# Designing a minibinder against a wheat rRNA methyltransferase

The target is rRNA adenine N(6)-methyltransferase from Triticum.

Target sequence: MLNARVNEELVAAAGVEEGDVVLEIGPGTGSLTAALLAAGATIVAVEKDKHMATLVRDRFGSTEQLKVIEEDITKFHVHSHFLPILEEKSHGKKKYAKVVSNLPFNVSTEVVKQILPMGDVFSVMVLMLQDEAALRLANASIQTPEYRPINVFVNFYSGKRVFL

Starting binder sequence: SKPAPSSKKIIILEGEDGGGGSLVVMADFAEQPSAEAAQRKIDELKKEIAELKEKIEKEEDKNKALETILELLEIFLEYYEKELKKLQQ

The predicted pose of the binder on its target:
């Protein structure tokens, strides 16, 4: 289970405010979804797994602040599928959306590739990429003196270290 | 409106209490970069990509997280190269 503080930090990093429309990709059990709702966001969640989509809908019930779309994100065309939803959920106001998501590594590059050129739709993107085993190994590698990742911002779950 | 530097970030969250590590990718789309800012980002990304490629080549075991970080850096590089090209036309 993900740390609730990490979810709050993702929400804060994205600058989510009441009334924001947020695209969430792969909500899973809805832990990040709950943090986004608590911040007052309206969420458009894209989930390809029918069972998980049902679980998220059931967890939060019927609300105007959550729309779950059962679709594979790699097939979800933002300009044709998301823009009408953004206009509807923004009540006709011209407002940029935000992307805040917790993703597995295997879809992350496709998501970034699609979203990164969409500054006309989104004001911010914050993606947390999970793979505990691979990241533990990568972290050991990255902490060697030969490598320093650009634009690194690190948050320790136990407060061990912060990199900037 | 007046352009301001955009920031695109890759953030590494390191966990030690059994939660494991996380990688966070951020992009702020508020404004387009200047040609000078885009070129600086390109130069930084090329350096980081070259260094990461060398590190990955030296590793005995494949590390899919490092490969993903490399792919992300290359996606950001391609983005900034396209933005620079637009600004020069």
């Amino acid at each position: 289970m993900l740390n609730a503080r990490v979810n709050e930090e993702l929400v804060a990093a994205a600058g989510v405010e009441e009334g924001d429309v947020v695209l969430e990709i792969g909500p899973g059990t809805g832990s990040l979804t709950a943090a986004l709702l608590a911040a007052g966001a309206t969420i458009v969640a894209v989930e390809k797994d029918k069972h998980m989509a049902t679980l998220v809908r059931d967890r939060f019930g019927s609300t105007e602040q959550l729309k779950v779309i059962e679709e594979d994100i790699t097939k979800f065309h933002v300009h044709s599928h998301f823009l009408p939803i953004l206009e509807e959920k923004s009540h006709g106001k011209k407002k940029y959306a935000k992307v805040v998501s917790n993703l597995p590594f295997n879809v992350s590059t496709e998501v970034v590739k699609q979203i990164l050129p969409m500054g006309d739709v989104f004001s911010v993107m914050v993606l947390m990429l999970q793979d505990e085993a691979a990241l533990r190994l990568a972290n050991a590698s990255i902490q060697t003196p030969e490598y320093r990742p650009i634009n690194v911002f690190v948050n320790f779950y136990s407060g061990k270290r912060v990199f900037l | 409106s007046k352009p301001a530097p955009s920031s695109k970030k890759i953030i590494i969250l390191e966990g030690e209490d059994g939660g494991g590590g996380s990688l966070v990718v951020m992009a702020d789309f508020a404004e387009q970069p200047s040609a000078e800012a885009a070129q600086r980002k390109i130069d930084e990304l090329k350096k980081e990509i070259a260094e990461l490629k060398e590190k990955i080549e030296k590793e005995e075991d494949k590390n899919k997280a490092l490969e993903t970080i490399l792919e992300l850096l290359e996606i950001f590089l391609e983005y900034y190269e396209k933005e620079l090209k637009k600004l020069q036309q």

All structures and binding outcomes here are computed predictions, not laboratory measurements.

## The binder's strands and the loop at position 29

The first variant is I12V/I75A. In the starting design, our initial parent, Ile12 of the binder's first strand rests on target Ile142, and Ile75 of its second helix on target Thr109 and Lys113. Predicted binding is weaker. The binder shifts, Val12 only grazes the target, and Ala75 keeps target Lys113 but loses Thr109. Both mutations remove nonpolar surface, which probably loosens the packing.

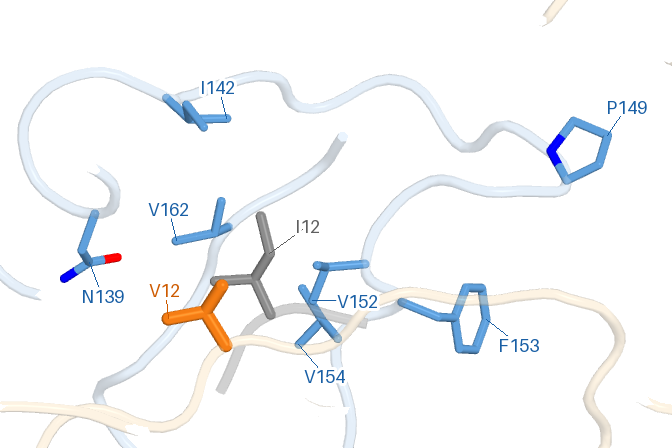
I12V near target Ile142, Val152 and Val162, with the old side chain gray, the new one orange and target residues blue. Each close-up shows one of several predicted models, with close polar atoms joined by dashes; the description keeps to bonds found in a majority of the models.

Next comes L13R/F29V/E44G/E59G. Binder Leu13 contacts target Val154, Glu44 brushes target Ile150, and Glu59 hydrogen-bonds to target Ser141. Binder Phe29 occupies a pocket lined by target Ile115, Leu116, Met118, Gly119 and Phe122 through Met125. The modelled interface deteriorates sharply. Val29 keeps the backbone hydrogen bond to target Ser123 but no longer reaches Met118 or Gly119. Arg13 moves to target Leu2, and neither new glycine holds a contact. An underfilled pocket is one plausible cause among several.

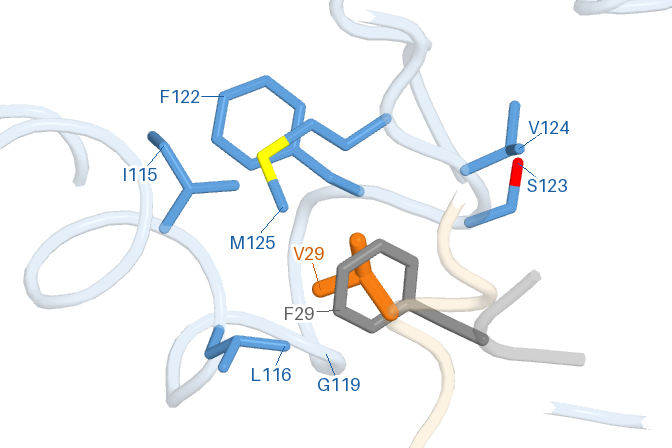
F29V among target Ile115, Leu116, Phe122 and Met125.

L13F/L52M changes binder Leu13, on target Val154, and Leu52, which skims target Tyr147. This variant underperforms in silico. Phe13 makes only glancing contacts, Met52 makes no lasting ones, and binder Glu14 loses its hydrogen bond to target Asn139. The ring may fit poorly where leucine sat.

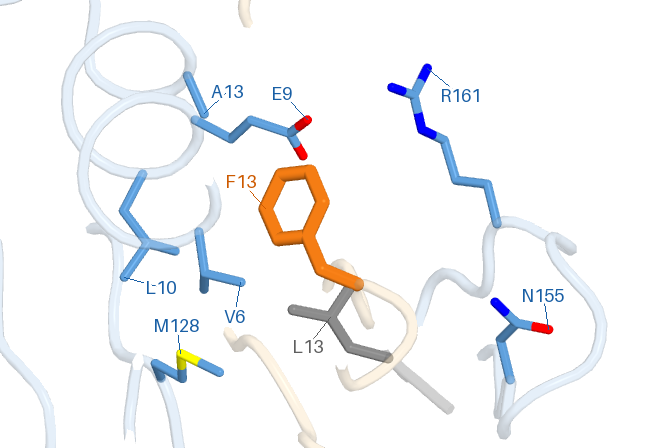
L13F near target Glu9, Leu10 and Arg161.

L23F/V24F alters the binder's second strand, which pairs with a target strand. Leu23 lies against target Phe105, Leu129 and Leu135, and Val24 against target Leu10 and Met128. Predicted binding is much weaker. Phe23 retains its backbone bond to target Leu129 but loses Leu135, while Phe24 adds target Val6. Both binder helices lose contacts, suggesting that the added bulk pushes them out of place.

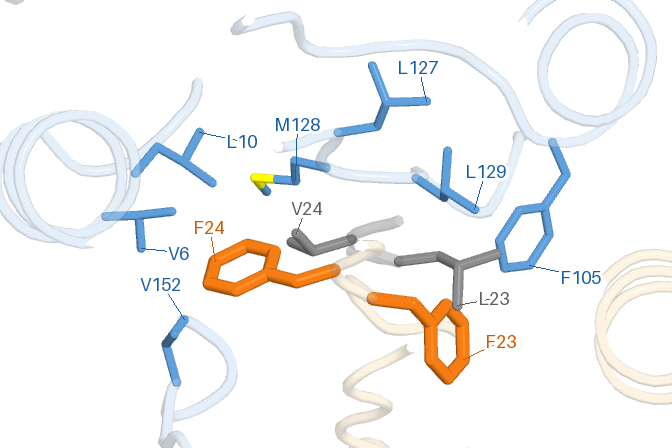
L23F/V24F with target Val6, Leu10, Phe105, Met128 and Leu129.

In A27F/E48Y, the binder residues replaced are Ala27, paired with target Met125, and Glu48, which leans on target Pro149 and Ile150. Predicted binding is essentially unchanged, and the parent is kept. Phe27 preserves the pairing and reaches target Leu116, but Tyr48 finds no steady partner and contacts elsewhere disappear. Gains and losses may cancel.

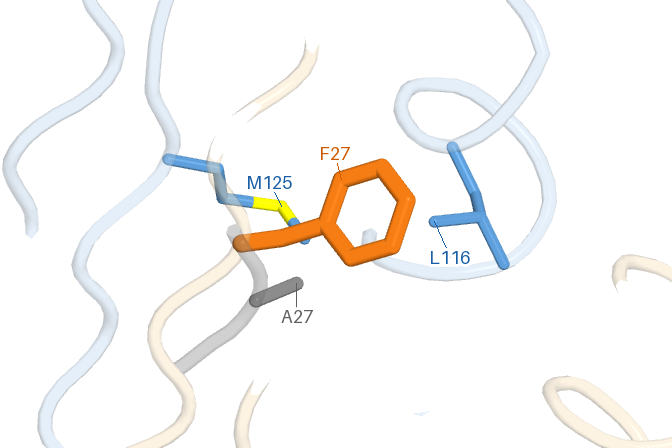
A27F beside target Leu116 and Met125.

Consider G20Y/L23Y/V24L/F29I. Binder Gly20 lightly touches target Glu132 and Arg136, Leu23 and Val24 cover the target around Phe105 and Met128, and Phe29 fills its pocket. The combination is expected to hurt. Tyr20 remains peripheral, and the packing of Tyr23 and Leu24 narrows to target Phe105 and Leu10, respectively. Ile29 loses target Ile115, Met118 and Gly119. Backbone bonds at binder positions 23 and 29 survive, so poorer side-chain fit is a likely cause.

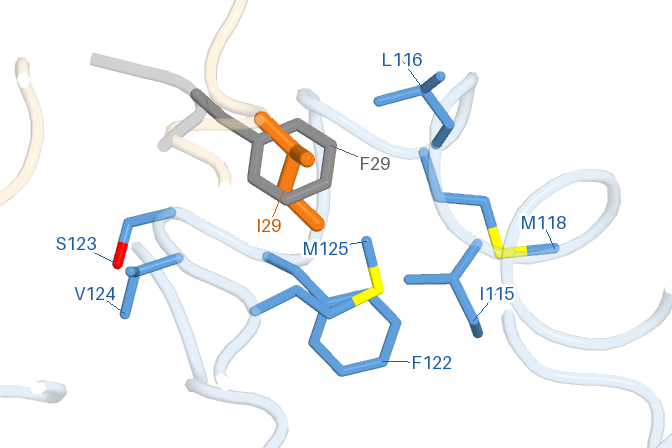
F29I with target Ile115, Leu116, Met118 and Phe122.

## The helices, loops and first strand

F29V/K55L/E59S/L66I combines a pocket mutation with changes in and between the binder's helices. Lys55 hydrogen-bonds to target Ser141 and Thr144, Glu59 to target Ser141, and Leu66 meets target Ala138 and Ile142. The modelled interface deteriorates. Leu55 settles on target Tyr147 and Pro149, Ser59 and Ile66 are largely disengaged, and Val29 again falls short of target Met118 and Gly119. Lost hydrogen bonds and the smaller pocket residue could both contribute.

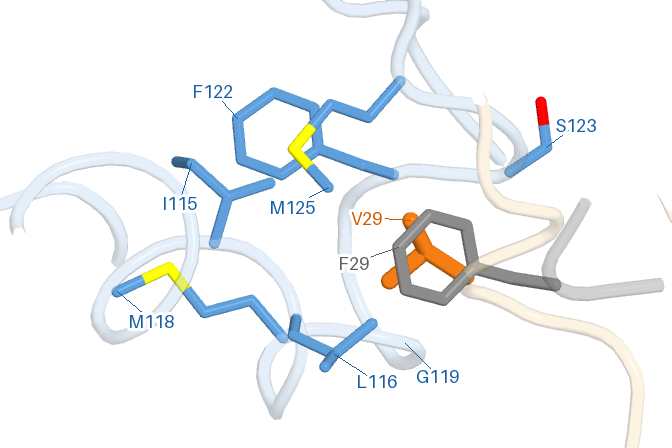
F29V with target Leu116, Met118, Gly119 and Ser123.

I12D/E14D replaces binder Ile12, on target Ile142, and Glu14, which hydrogen-bonds to target Asn139 and Gln143. Predicted binding weakens. Neither aspartate holds a contact in the shifted complex. Aspartate is short, charged and a poor strand former, any of which might matter here.

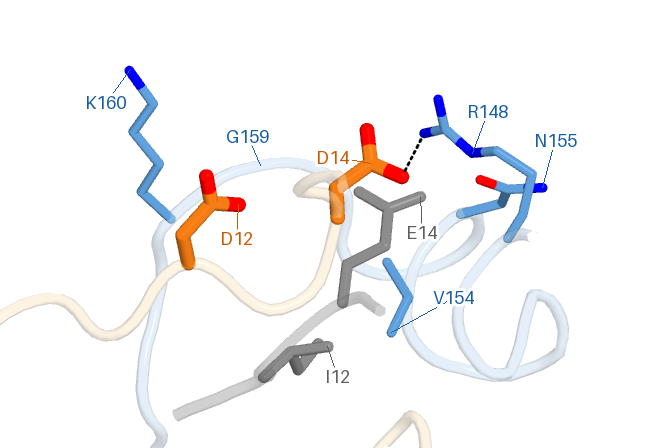
I12D/E14D near target Arg148, Val154 and Lys160, with the parent overlaid on the new pose.

The mutations G18I/E59Q/N63Y/Y79F fall mostly in binder loops. Gly18 grazes target Arg136, Glu59 bonds to target Ser141, Asn63 touches target Ala138, and helical Tyr79 rests on target Leu116. The variant underperforms severely in silico. It cannot be placed reliably on the target, so there are no new contacts to explain the result.

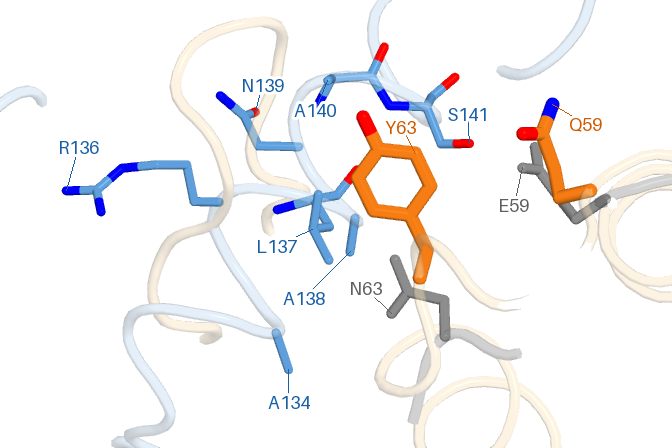
N63Y and E59Q overlaid on the parent's pose, near target Ala138 and Ser141.

In G19A/A27S/K55R/A65K, the original binder Gly19 skims target Glu132, Ala27 pairs with target Met125, and Lys55 bonds to target Ser141 and Thr144. Ala65 nestles against target Phe105, Ala134 and Leu135. Predicted binding is far weaker, and no dependable arrangement emerges. A long, charged lysine may be hard to accommodate in alanine's nonpolar niche, although its effect is not isolated.

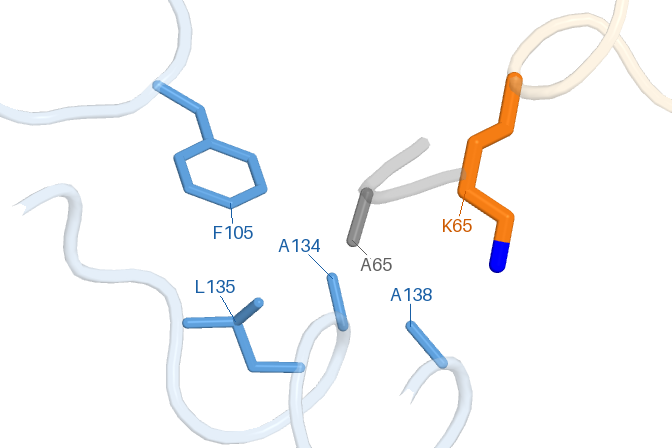
A65K overlaid on the parent's pose, among target Phe105, Ala134, Leu135 and Ala138.

Now take E16P/L52M/L66F/T68N. Binder Glu16 and Leu52 just reach target Ser158 and Tyr147, respectively, while Leu66 contacts target Ala138 and Ile142, and Thr68 target Phe105. These mutations are expected to hurt. Pro16 finds target Tyr147, Met52 and Phe66 meet target Phe163, and Asn68 hydrogen-bonds to target Asp131. However, binder Leu23 loses its packing against target Leu129, and proline may distort the first strand. New contacts need not add up to a better interface.

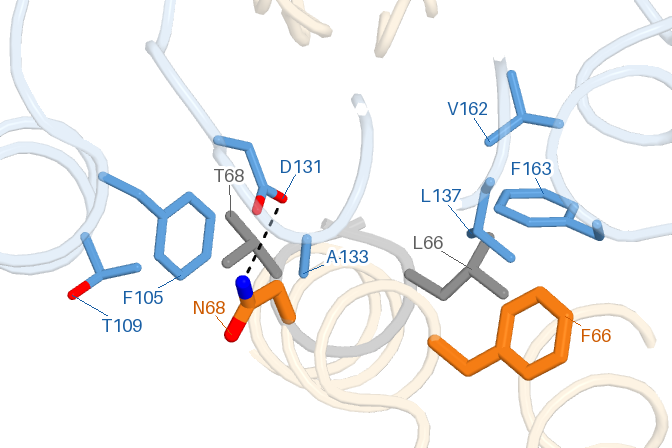
L66F and T68N with target Phe105, Asp131, Leu137 and Phe163.

I12E/E14R/E59Q/L72Q redistributes charge. Binder Ile12 touches target Ile142, Glu14 bonds to target Asn139 and Gln143, Glu59 to target Ser141, and Leu72 lies on target Thr109 and Val112. The modelled interface deteriorates greatly, leaving the binder's position uncertain. Making the hydrophobic positions 12 and 72 polar may be partly responsible, since burying polar groups means stripping away their water.

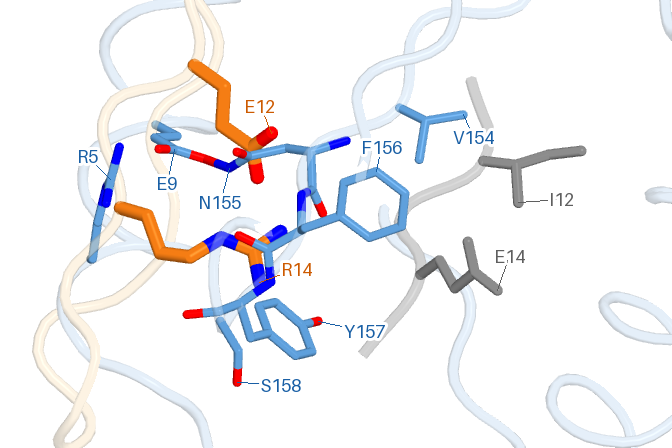
I12E and E14R overlaid on the parent's pose, near target Arg5, Glu9 and Val154.

## The pocket and the surface around target Leu129

E16Q/L23V/F29W/T68L changes binder Glu16, at the edge of target Ser158, and Leu23, on target Phe105, Leu129 and Leu135. It also replaces Phe29 in the pocket and Thr68 beside target Phe105. Predicted binding is stronger, and this variant becomes the parent.

Trp29 keeps most of the pocket contacts and adds a hydrogen bond to the backbone of target Leu116, presumably through the ring NH that phenylalanine lacks. Leu68 covers target Phe105 and Leu129, perhaps compensating for the smaller Val23, whose side chain now meets only target Phe105. Gln16 has no stable partner. Trp29 and Leu68 are plausible contributors, but neither is tested alone.

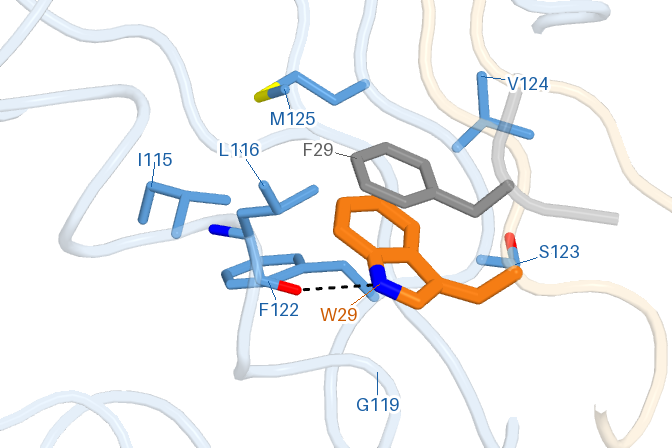
F29W with target Ile115, Leu116, Phe122 and Met125.

On this parent, I11V/E14I/W29I/K64R replaces binder Ile11, now on target Phe156, Glu14, now on target Leu164, and the pocket tryptophan. It also changes Lys64, which touches target Phe105 and forms a salt bridge with target Asp131. The variant underperforms in silico. The binder docks differently, with Val11 of the first strand pairing with target Met125 and Leu127, and Ile14 on target Leu129. Ile29 retains only target Leu116, and Arg64 keeps its neighbours without the salt bridge. Losing the aromatic anchor may permit this rearrangement.

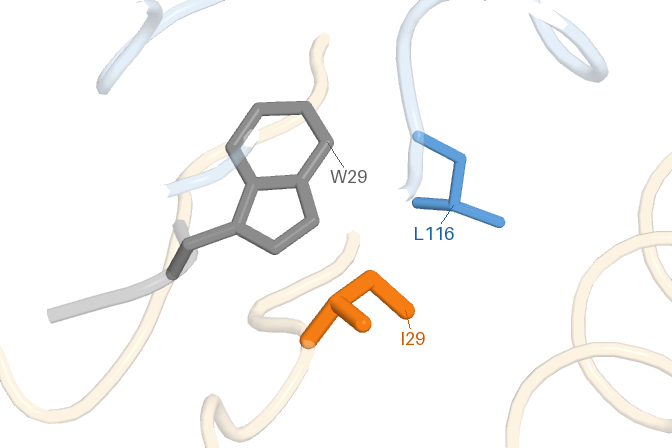
W29I beside target Leu116, with the parent overlaid on the new pose.

G20N/S22W modifies the binder's second strand, where Gly20 has no lasting contact and Ser22 hydrogen-bonds to target Gln130. The modelled interface improves, and both mutations carry forward into a new parent. Asn20 meets target Ala134, while Trp22 spreads across target Met128, Asn155 and Phe156. As the binder shifts, its Ile12 gains a backbone bond to target Val162. Burying a broad ring probably outweighs the lost serine bond, though Asn20 may share the credit.

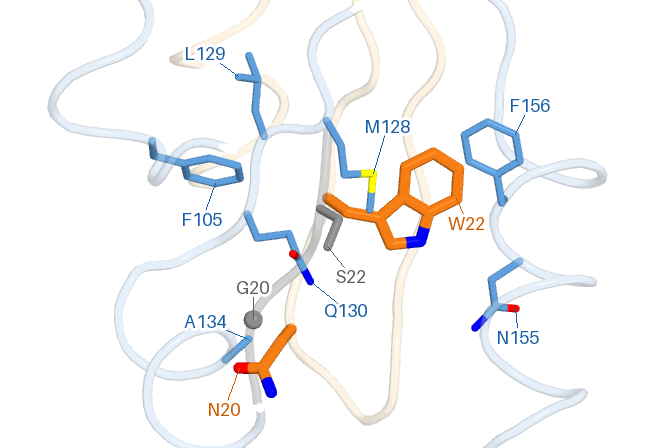
G20N/S22W with target Met128, Ala134, Asn155 and Phe156.

## The rim and the second helix

In D17E/E44V/K55A/Y79F, binder Asp17 starts out brushing target Arg148, and Glu44 target Phe163 and Leu164. Lys55 now has no steady partner, and Tyr79 lies on target Leu116. Predicted binding is much weaker. Glu17 grazes target Val6, Val44 and Ala55 hold no contacts, and Phe79 meets target Leu116 and Pro117. These modest contact changes do not explain so large a decline.

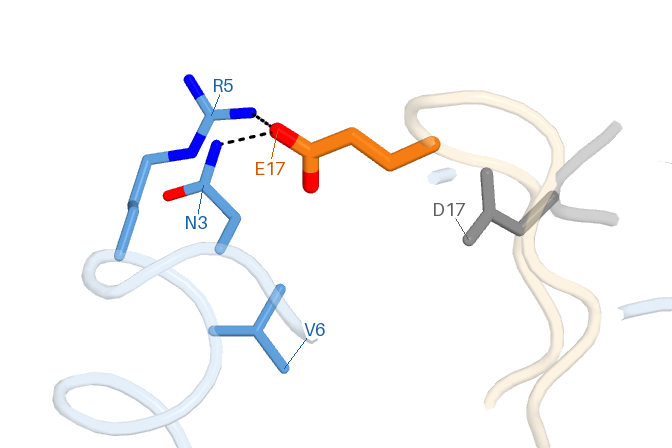
D17E near target Asn3, Arg5 and Val6, with the parent overlaid on the new pose.

K9M/D28A/L45M/L72F replaces binder Lys9, which has no regular contact, and Asp28, which skims target Ser123 and Val124. It also changes Leu45, on target Leu164, and Leu72, on target Thr109 and Val112. This set is expected to hurt considerably. Met9 and Ala28 remain marginal, and Phe72 adds target Ser108 and Leu129. Met45 leaves target Leu164, however, and binder Ile12 loses its backbone bond to target Val162. Disruption along that target strand may outweigh the ring's extra contacts.

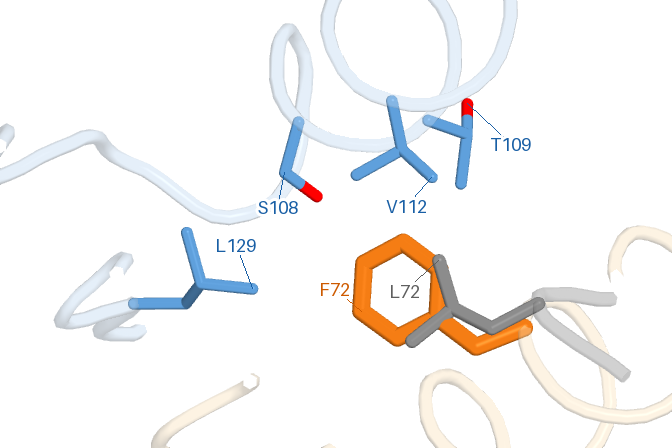
L72F with target Ser108, Thr109, Val112 and Leu129.

## The whole interface

The best design carries E16Q/G20N/S22W/L23V/F29W/T68L. It far outperforms the starting binder in silico, and its interface is predicted with confidence.

Final binder sequence: SKPAPSSKKIIILEGQDGGNGWVVVMADWAEQPSAEAAQRKIDELKKEIAELKEKIEKEEDKNKALELILELLEIFLEYYEKELKKLQQ

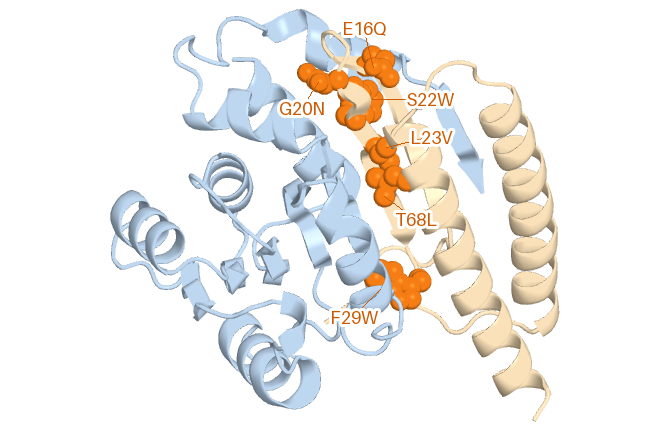
The final complex, with the target pale blue, the binder pale orange and side chains that differ from the start as orange spheres.

The predictions favor a binder that pairs with two target strands. Binder positions 23, 25 and 27 make backbone bonds to target Leu129, Leu127 and Met125, while positions 10, 12 and 14 pair with target Leu164, Val162 and Lys160.

On this framework, they favor a large aromatic at binder position 29, where tryptophan both fills the pocket and bonds to target Leu116. They also favor tryptophan at 22, over target Met128 and Phe156, together with asparagine at 20. Aliphatic side chains at 23 and 68 suit target Phe105 and Leu129, beside the binder's small Ala65 and its Lys64 salt bridge to target Asp131. Binder Leu72, Ile75, Phe76 and Tyr79 supply a hydrophobic face for the target surface from Thr109 to Leu116, and binder Leu45 covers target Leu164.

The predictions disfavor variants with valine or isoleucine at 29, aromatics at 23, acidic residues at 12, lysine at 65, or glutamine or phenylalanine at 72. Because every variant combines mutations, each of these preferences for a single position remains an inference.